The target is a winged helix-turn-helix domain-containing protein from Muribaculum intestinale.

Target sequence: MVPIFTKFFYPVLKFLESGTVQNLKSAVLYVSDYFNLSDEDCQEKIKSGRATKVYDRVQWTMTYLKAAGLIISPKRGRYVITSKGKEVLNSDVTELNQKDLCKVSPEFEDFFHGKN

Starting antibody Fv, numbered sequentially along each chain (H: heavy, L: light; unprefixed residues are the target's): VH: QVQLVQSGAEVKKPGSSVKVSCKASGGSISSATIGWVRQAPGQGLEWVGSVYPLLDRTNYARKFQGRVTITADKSSNIAYMELTSLRFEDTAVYYCARVNRIYSKSRGRSLSLGYAVWGQGTTVTVSS VL: QSALTQPPSASGSPGQSVTISCTGTYNDIGSNNYVSWYQQHAGKVPKLMIFEVSIRASGVPDRFSGSKSGNTASLTVSGLQAEDEADYYCSSRDSITGARVFGGGTKLTVL

Predicted starting complex, target first:
Amino acid sequence: MVPIFTKFFYPVLKFLESGTVQNLKSAVLYVSDYFNLSDEDCQEKIKSGRATKVYDRVQWTMTYLKAAGLIISPKRGRYVITSKGKEVLNSDVTELNQKDLCKVSPEFEDFFHGKN
Amino acid sequence: QVQLVQSGAEVKKPGSSVKVSCKASGGSISSATIGWVRQAPGQGLEWVGSVYPLLDRTNYARKFQGRVTITADKSSNIAYMELTSLRFEDTAVYYCARVNRIYSKSRGRSLSLGYAVWGQGTTVTVSS
Amino acid sequence: QSALTQPPSASGSPGQSVTISCTGTYNDIGSNNYVSWYQQHAGKVPKLMIFEVSIRASGVPDRFSGSKSGNTASLTVSGLQAEDEADYYCSSRDSITGARVFGGGTKLTVL
């Protein structure tokens, strides 16, 4: 079964730990292995049918991590970890949630308010 | 350069509590992991737990769950470890330690040093 | 939680090499690269020697090296010197829980 959205925050950030520029396809492959997803899980679509659930959740995770200042996007579809993101990875934390993103970035709360 | 200075030695009775402080200077604890490691006389190193102050997130060794509370005061730059319901076997030197980061040019990323900076230790003696 | 397994003692003559093993589980050694090694002289605080399996901390001589294979990490001390006589601890971080664990320690004697 594809995990809930917030479960993607930590493994997506960890995927970027090398500090090299990465893309969404590579992140999807990494988290699919991280969660030990079946082929059926990886093919499951969102309600609209426009994307797989895994791809959609990775994409939104990049948006959330960027809003929290843990990653940046140097080009469309490209992502790289920040020093703040590396500090989170160097902690004993192995799971992140939305409250954690608020704690790392006051601007992340503004992100939620600004979406409407 | 970060330094960690701990509070002084304590003598405690069984059943009581102890709270050890760990003050950092030369660097902030806000985004650093502060761990606590103890060493009973003639024994090895034993991990007690840690705090990551930025996320207000703690992690405790299973052995200490329910008896230990680790906190940090970001404004004063002090971490604390409180151990309750003390027993004779809790007699040990208690260290705080900080995970450091360095940037590696050759690897193009920050590296997580293990516990790179250690406090001087606080001797806690539990006796009747 | 299980401690990492180290031999309780090791020895070598000056100039020789000694390897200290550190065996854990897939979750604490096999699956991640958080292995670190600490040197502790009698009456002193521990000193970080190796982190991330194989990277020497600042000021640590080249004769200290680290590696891992499967669930076993190794510290090799080559060209043994008298000052290398100390207790050595491995440590790692569980990839699931984030908890750290130490090995039981190895007393290295230089003969």

All structures and effects described here come from computation, and none was measured experimentally.

## Variant 1: H:T33Y and L:Y34F

Together, H:T33Y and L:Y34F are predicted to be very harmful. In the reference, the best design so far, H:Thr33 of CDR-H1 rests against Asp92, while L:Tyr34 of CDR-L1 only grazes Tyr10 and Lys14. The variant cannot be placed reliably on the target. A bulky ring may not fit beside Asp92, but neither change is tested alone.

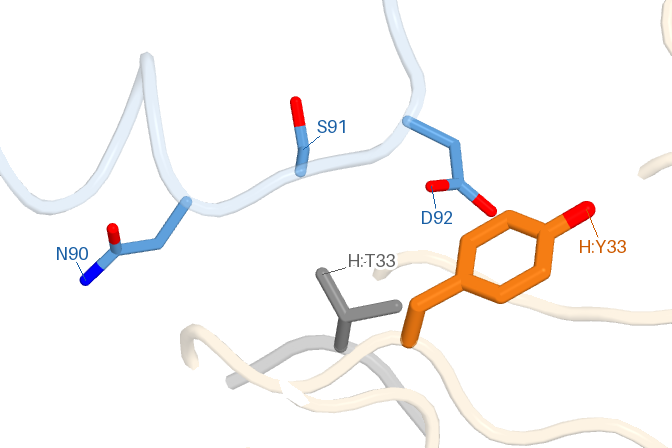
H:T33Y beside Asn90, Ser91 and Asp92, with the old side chain gray, the new one orange and target residues blue. Here and below, any dashes link polar atoms that lie close in one sampled model; the text counts only contacts that most of the models share.

## Variant 2: H:L55V

H:L55V is predicted to be harmful. H:Leu55 in CDR-H2 lies against Val93, Asp100 and Val104, and its backbone hydrogen-bonds to Lys103. With valine the binding mode becomes uncertain, perhaps because the shorter side chain cannot reach this partly hydrophobic patch.

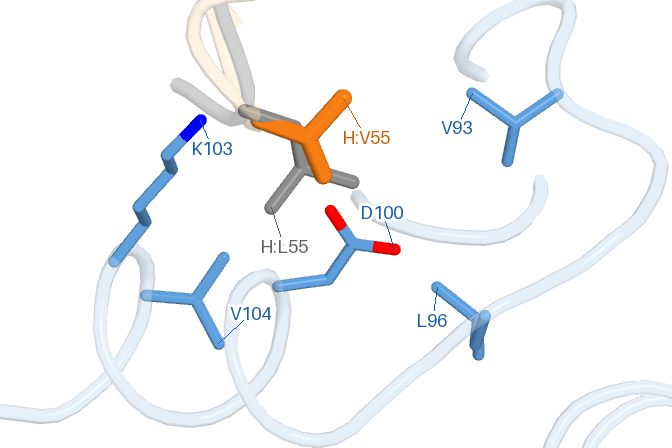
H:L55V with Val93, Leu96, Asp100, Lys103 and Val104.

## Variant 3: H:Y52F and H:S110Q

The pairing of H:Y52F with H:S110Q is predicted to be helpful and becomes the reference. In CDR-H2, H:Phe52 gives up the tyrosine's hydrogen bonds to the backbone of Glu87 and Val88, keeps its contact with Val88 and Ser91, and adds Asn90. In CDR-H3, H:Ser110 only brushed Lys86, and H:Gln110 also lightly reaches Glu17 and Asn90.

Elsewhere, H:Leu54 meets Val88, H:Asp56 meets Lys103, and H:Arg101 gains a salt bridge to Asp92. This comparison alone cannot divide the credit between the changes.

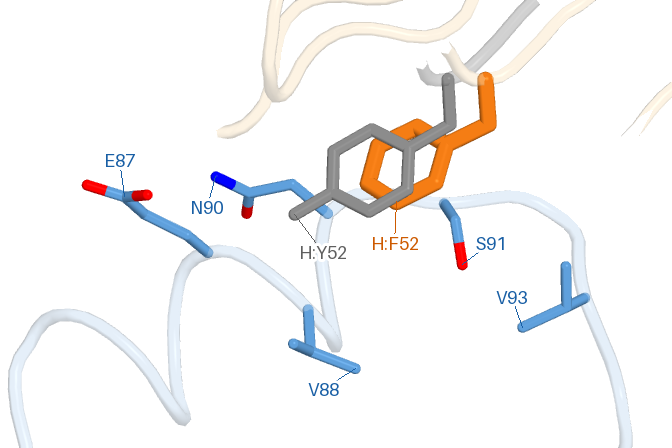
H:Y52F among Glu87, Val88, Asn90, Ser91 and Val93.

## Variant 4: H:Q110T

H:Q110T is predicted to be harmless, with no gain, so the glutamine stays. Threonine keeps the faint contacts with Lys86 and Asn90 but not Glu17. H:Leu54 loses Glu87 and Val88, and a hydrogen bond to the Ser91 backbone passes from H:Arg101 to L:Arg93. Position H:110 seems too loosely engaged here for side-chain length to matter much.

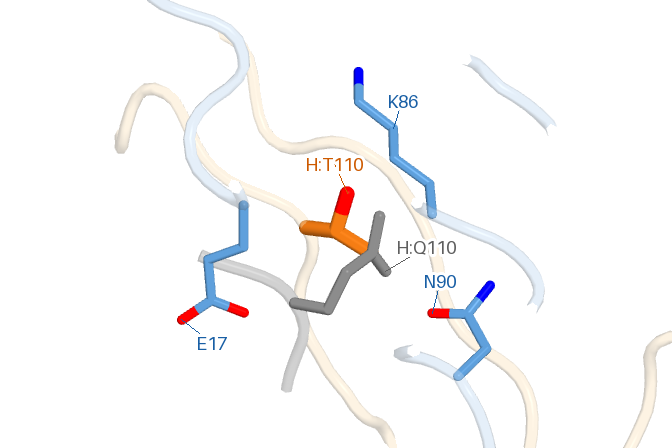
H:Q110T near Glu17, Lys86 and Asn90.

## Variant 5: H:R101K

The CDR-H3 change H:R101K is predicted to be helpful and is carried forward. Lysine retains the Asp92 salt bridge, the hydrogen bond to the Ser91 backbone and the packing against Asn90. It drops the arginine's bond to the Asn90 backbone and its packing against Ser91.

The H:Ser31 backbone now bonds to Asn90, and H:Tyr103 settles against Glu17 and Ser18. The slimmer cation may let its neighbors seat better while still pairing with the aspartate.

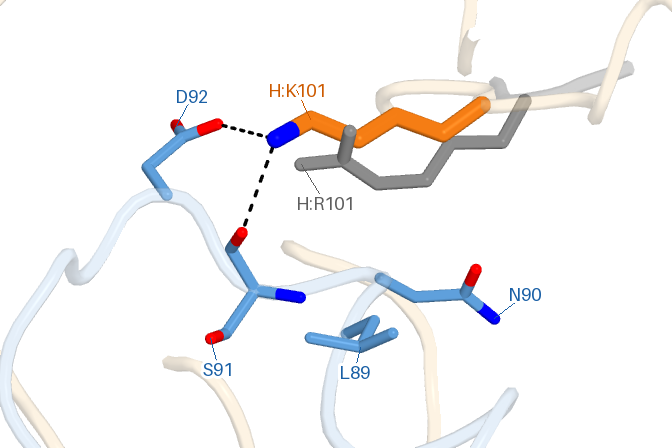
H:R101K alongside Leu89, Asn90, Ser91 and Asp92.

## Variant 6: H:F52Y

Restoring tyrosine with H:F52Y is predicted to be very harmful. The hydrogen bonds to the Glu87 and Val88 backbone return, but the ring trades Asn90 for Val93. Also lost are the H:Ser31 bond to Asn90, the H:Lys101 salt bridge and the H:Tyr103 contact with Glu17. Only a hydroxyl is added, so satisfying it may hold the ring where it suits the rest of the interface poorly.

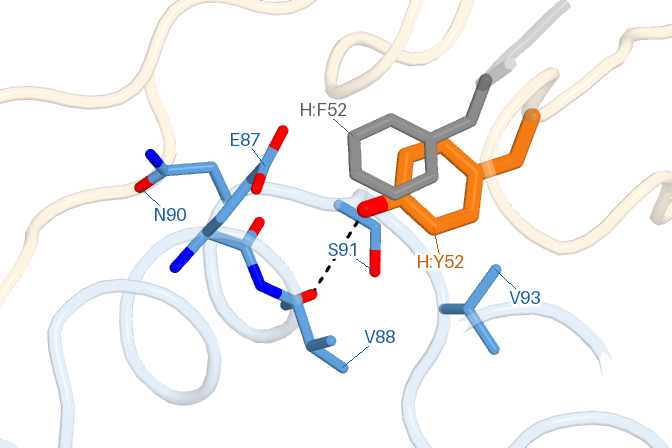
H:F52Y with Glu87, Val88, Asn90, Ser91 and Val93.

## Variant 7: H:L54I

Although conservative, H:L54I is predicted to be very harmful. H:Leu54 in CDR-H2 nestles against Glu87, Val88 and Val104, whereas isoleucine yields no dependable model of the complex. Size and hydrophobicity are unchanged, which suggests that branching next to the backbone fits badly against these helices.

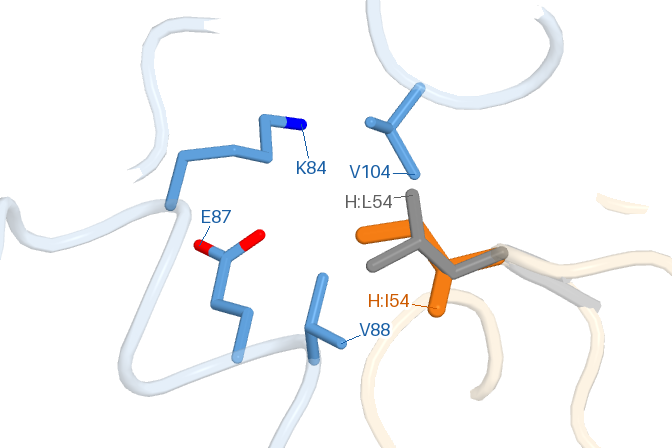
H:L54I facing Lys84, Glu87, Val88 and Val104.

## Variant 8: H:S31D and L:R100K

Combining H:S31D and L:R100K is predicted to be harmful. In CDR-H1, aspartate still touches Glu87 as serine did, but brings like charges together and loses the backbone bond to Asn90. In CDR-L3, the arginine's salt bridge to Asp92 dwindles to a glancing lysine contact.

The antibody shifts: H:Ser50 gains a hydrogen bond to Asp92, while H:Leu54 leaves Glu87 and Val88. Either the repulsion or the lost bridge could be responsible.

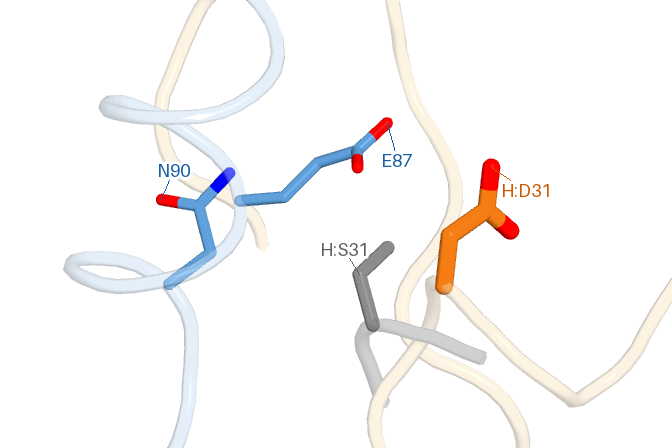
H:S31D next to Glu87 and Asn90.

## Variant 9: H:Y103F

H:Y103F is predicted to be harmless, and without an improvement the reference stands. This CDR-H3 ring keeps its contact with Ser18 and loses Glu17, so the hydroxyl appears dispensable.

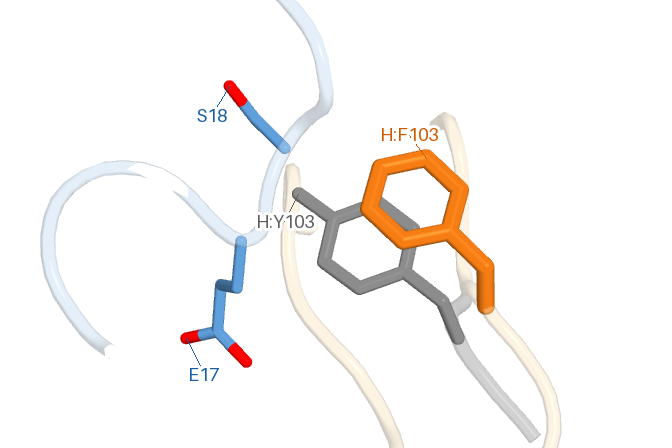
H:Y103F beside Glu17 and Ser18.

## Variant 10: H:F52Y and L:R100Y

With L:R100Y alongside it, H:F52Y is predicted to be very harmful. H:Tyr52 stays against Asn90 and Ser91 and bonds to the Glu87 backbone, while the H:Ser31 bond to Asn90 again disappears. Uncharged L:Tyr100 only skims Asp92, where arginine formed a salt bridge. Since H:F52Y is costly alone, the light-chain change's share is unknown.

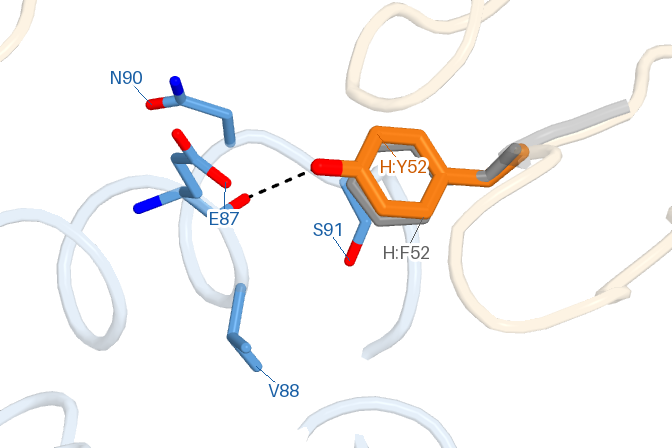
H:F52Y with Glu87, Val88, Asn90 and Ser91.

## Variant 11: H:T33E and H:Y103H

Made together, H:T33E and H:Y103H are predicted to be very harmful. H:Thr33 sits at the edge of contact with Asn90 and Asp92, and H:Tyr103 leans on Glu17 and Ser18. No trustworthy arrangement emerges for the variant. Repulsion between the new glutamate and Asp92 is plausible, though the histidine may contribute.

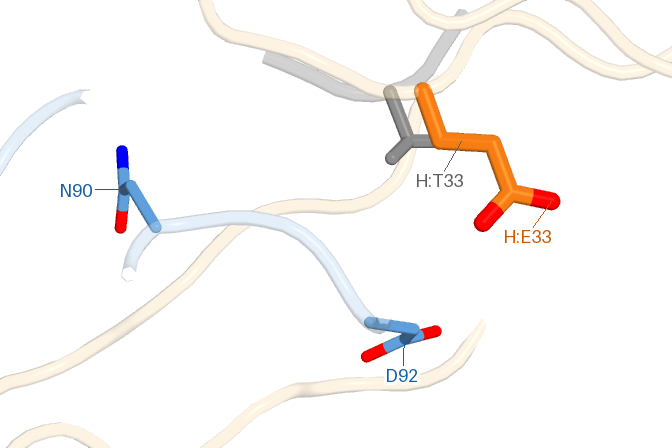
H:T33E near Asn90 and Asp92.

## Variant 12: L:R93Y

L:R93Y, in CDR-L3, is predicted to be very helpful and gives the new reference. Tyrosine lies against Asp92 as arginine did, without the salt bridge. Hydrogen bonds appear from H:Arg57 to Ser91, from H:Gln110 to Lys14, and between the backbones of L:Ser95 and Thr94.

Asp92 already had H:Lys101 and L:Arg100 as partners, so a further cation may have been redundant. A neutral ring could ease the crowding of positive charge while still covering the aspartate.

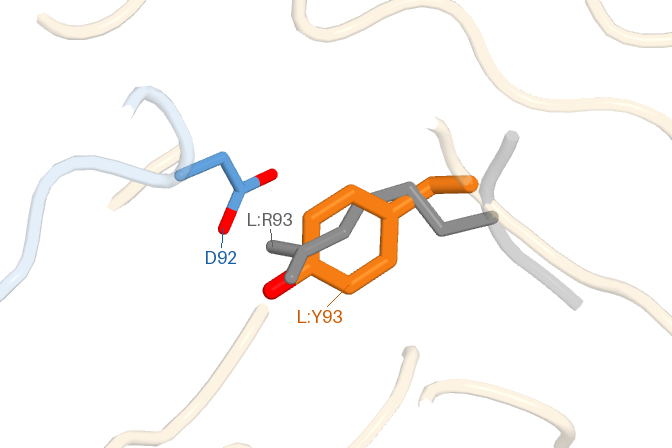
L:R93Y against Asp92.

## Variant 13: H:D56E

Lengthening a CDR-H2 acid with H:D56E is predicted to be harmless but no better, and it is not kept. Both side chains touch Lys103, whose flexibility may accommodate either length.

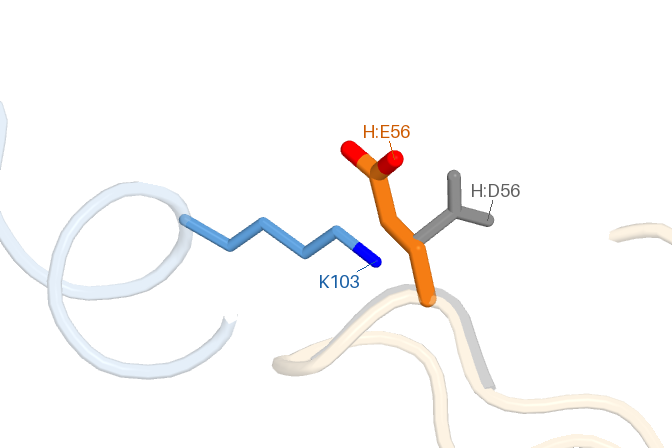
H:D56E beside Lys103.

## Variant 14: H:K101R

The reversal H:K101R is predicted to be harmful. Arginine keeps the lysine's contacts and adds a hydrogen bond to the Asn90 backbone, but H:Gln110 loses its bonds to Lys14 and the Leu89 backbone. As variant 5 suggested, the larger group may gain locally at its neighbors' expense.

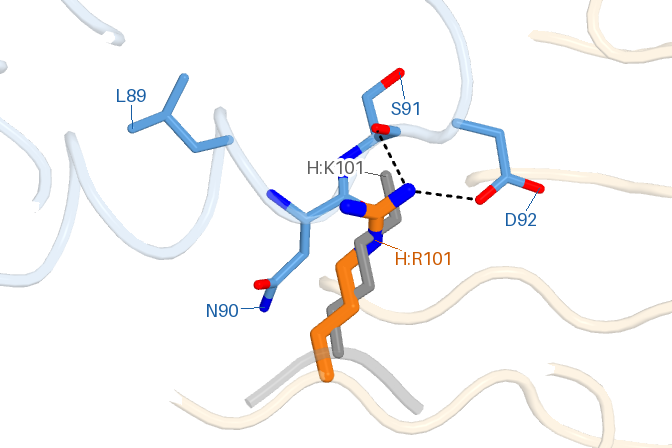
H:K101R with Leu89, Asn90, Ser91 and Asp92.

## The resulting design

The best design is variant 12, carrying H:Y52F, H:R101K, H:S110Q and L:R93Y. It is predicted to be far better than the start, with a confidently modelled interface.

Final sequence: VH: QVQLVQSGAEVKKPGSSVKVSCKASGGSISSATIGWVRQAPGQGLEWVGSVFPLLDRTNYARKFQGRVTITADKSSNIAYMELTSLRFEDTAVYYCARVNKIYSKSRGRQLSLGYAVWGQGTTVTVSS VL: QSALTQPPSASGSPGQSVTISCTGTYNDIGSNNYVSWYQQHAGKVPKLMIFEVSIRASGVPDRFSGSKSGNTASLTVSGLQAEDEADYYCSSYDSITGARVFGGGTKLTVL

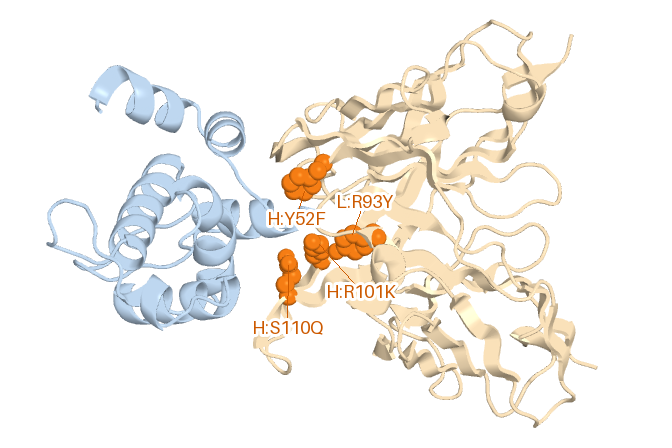
The whole final complex, with the target pale blue, the binder pale orange and side chains that differ from the start as orange spheres.

## What the target wants

The predictions favor an interface centered on the target's Asn90 to Thr94 loop. They prefer phenylalanine over tyrosine at H:52 against Asn90 and Ser91, lysine over arginine at H:101 to pair with Asp92, and tyrosine over arginine at L:93 to cover that aspartate. Each preference gives up a direct polar interaction while contacts improve elsewhere.

On the adjoining helices, leucine is favored at H:54 and H:55, with H:Arg57 supplying a salt bridge to Asp100. There is more latitude at H:56 (either acid) and H:103 (tyrosine or phenylalanine). Threonine is tolerated at H:110 only as tested before the glutamine gains its hydrogen bonds.

The predictions argue against isoleucine at H:54 and valine at H:55. More tentatively, because the evidence comes from paired changes, they discourage an acid at H:31 near Glu87, a bulky or acidic side chain at H:33 near Asp92, and replacing L:Arg100.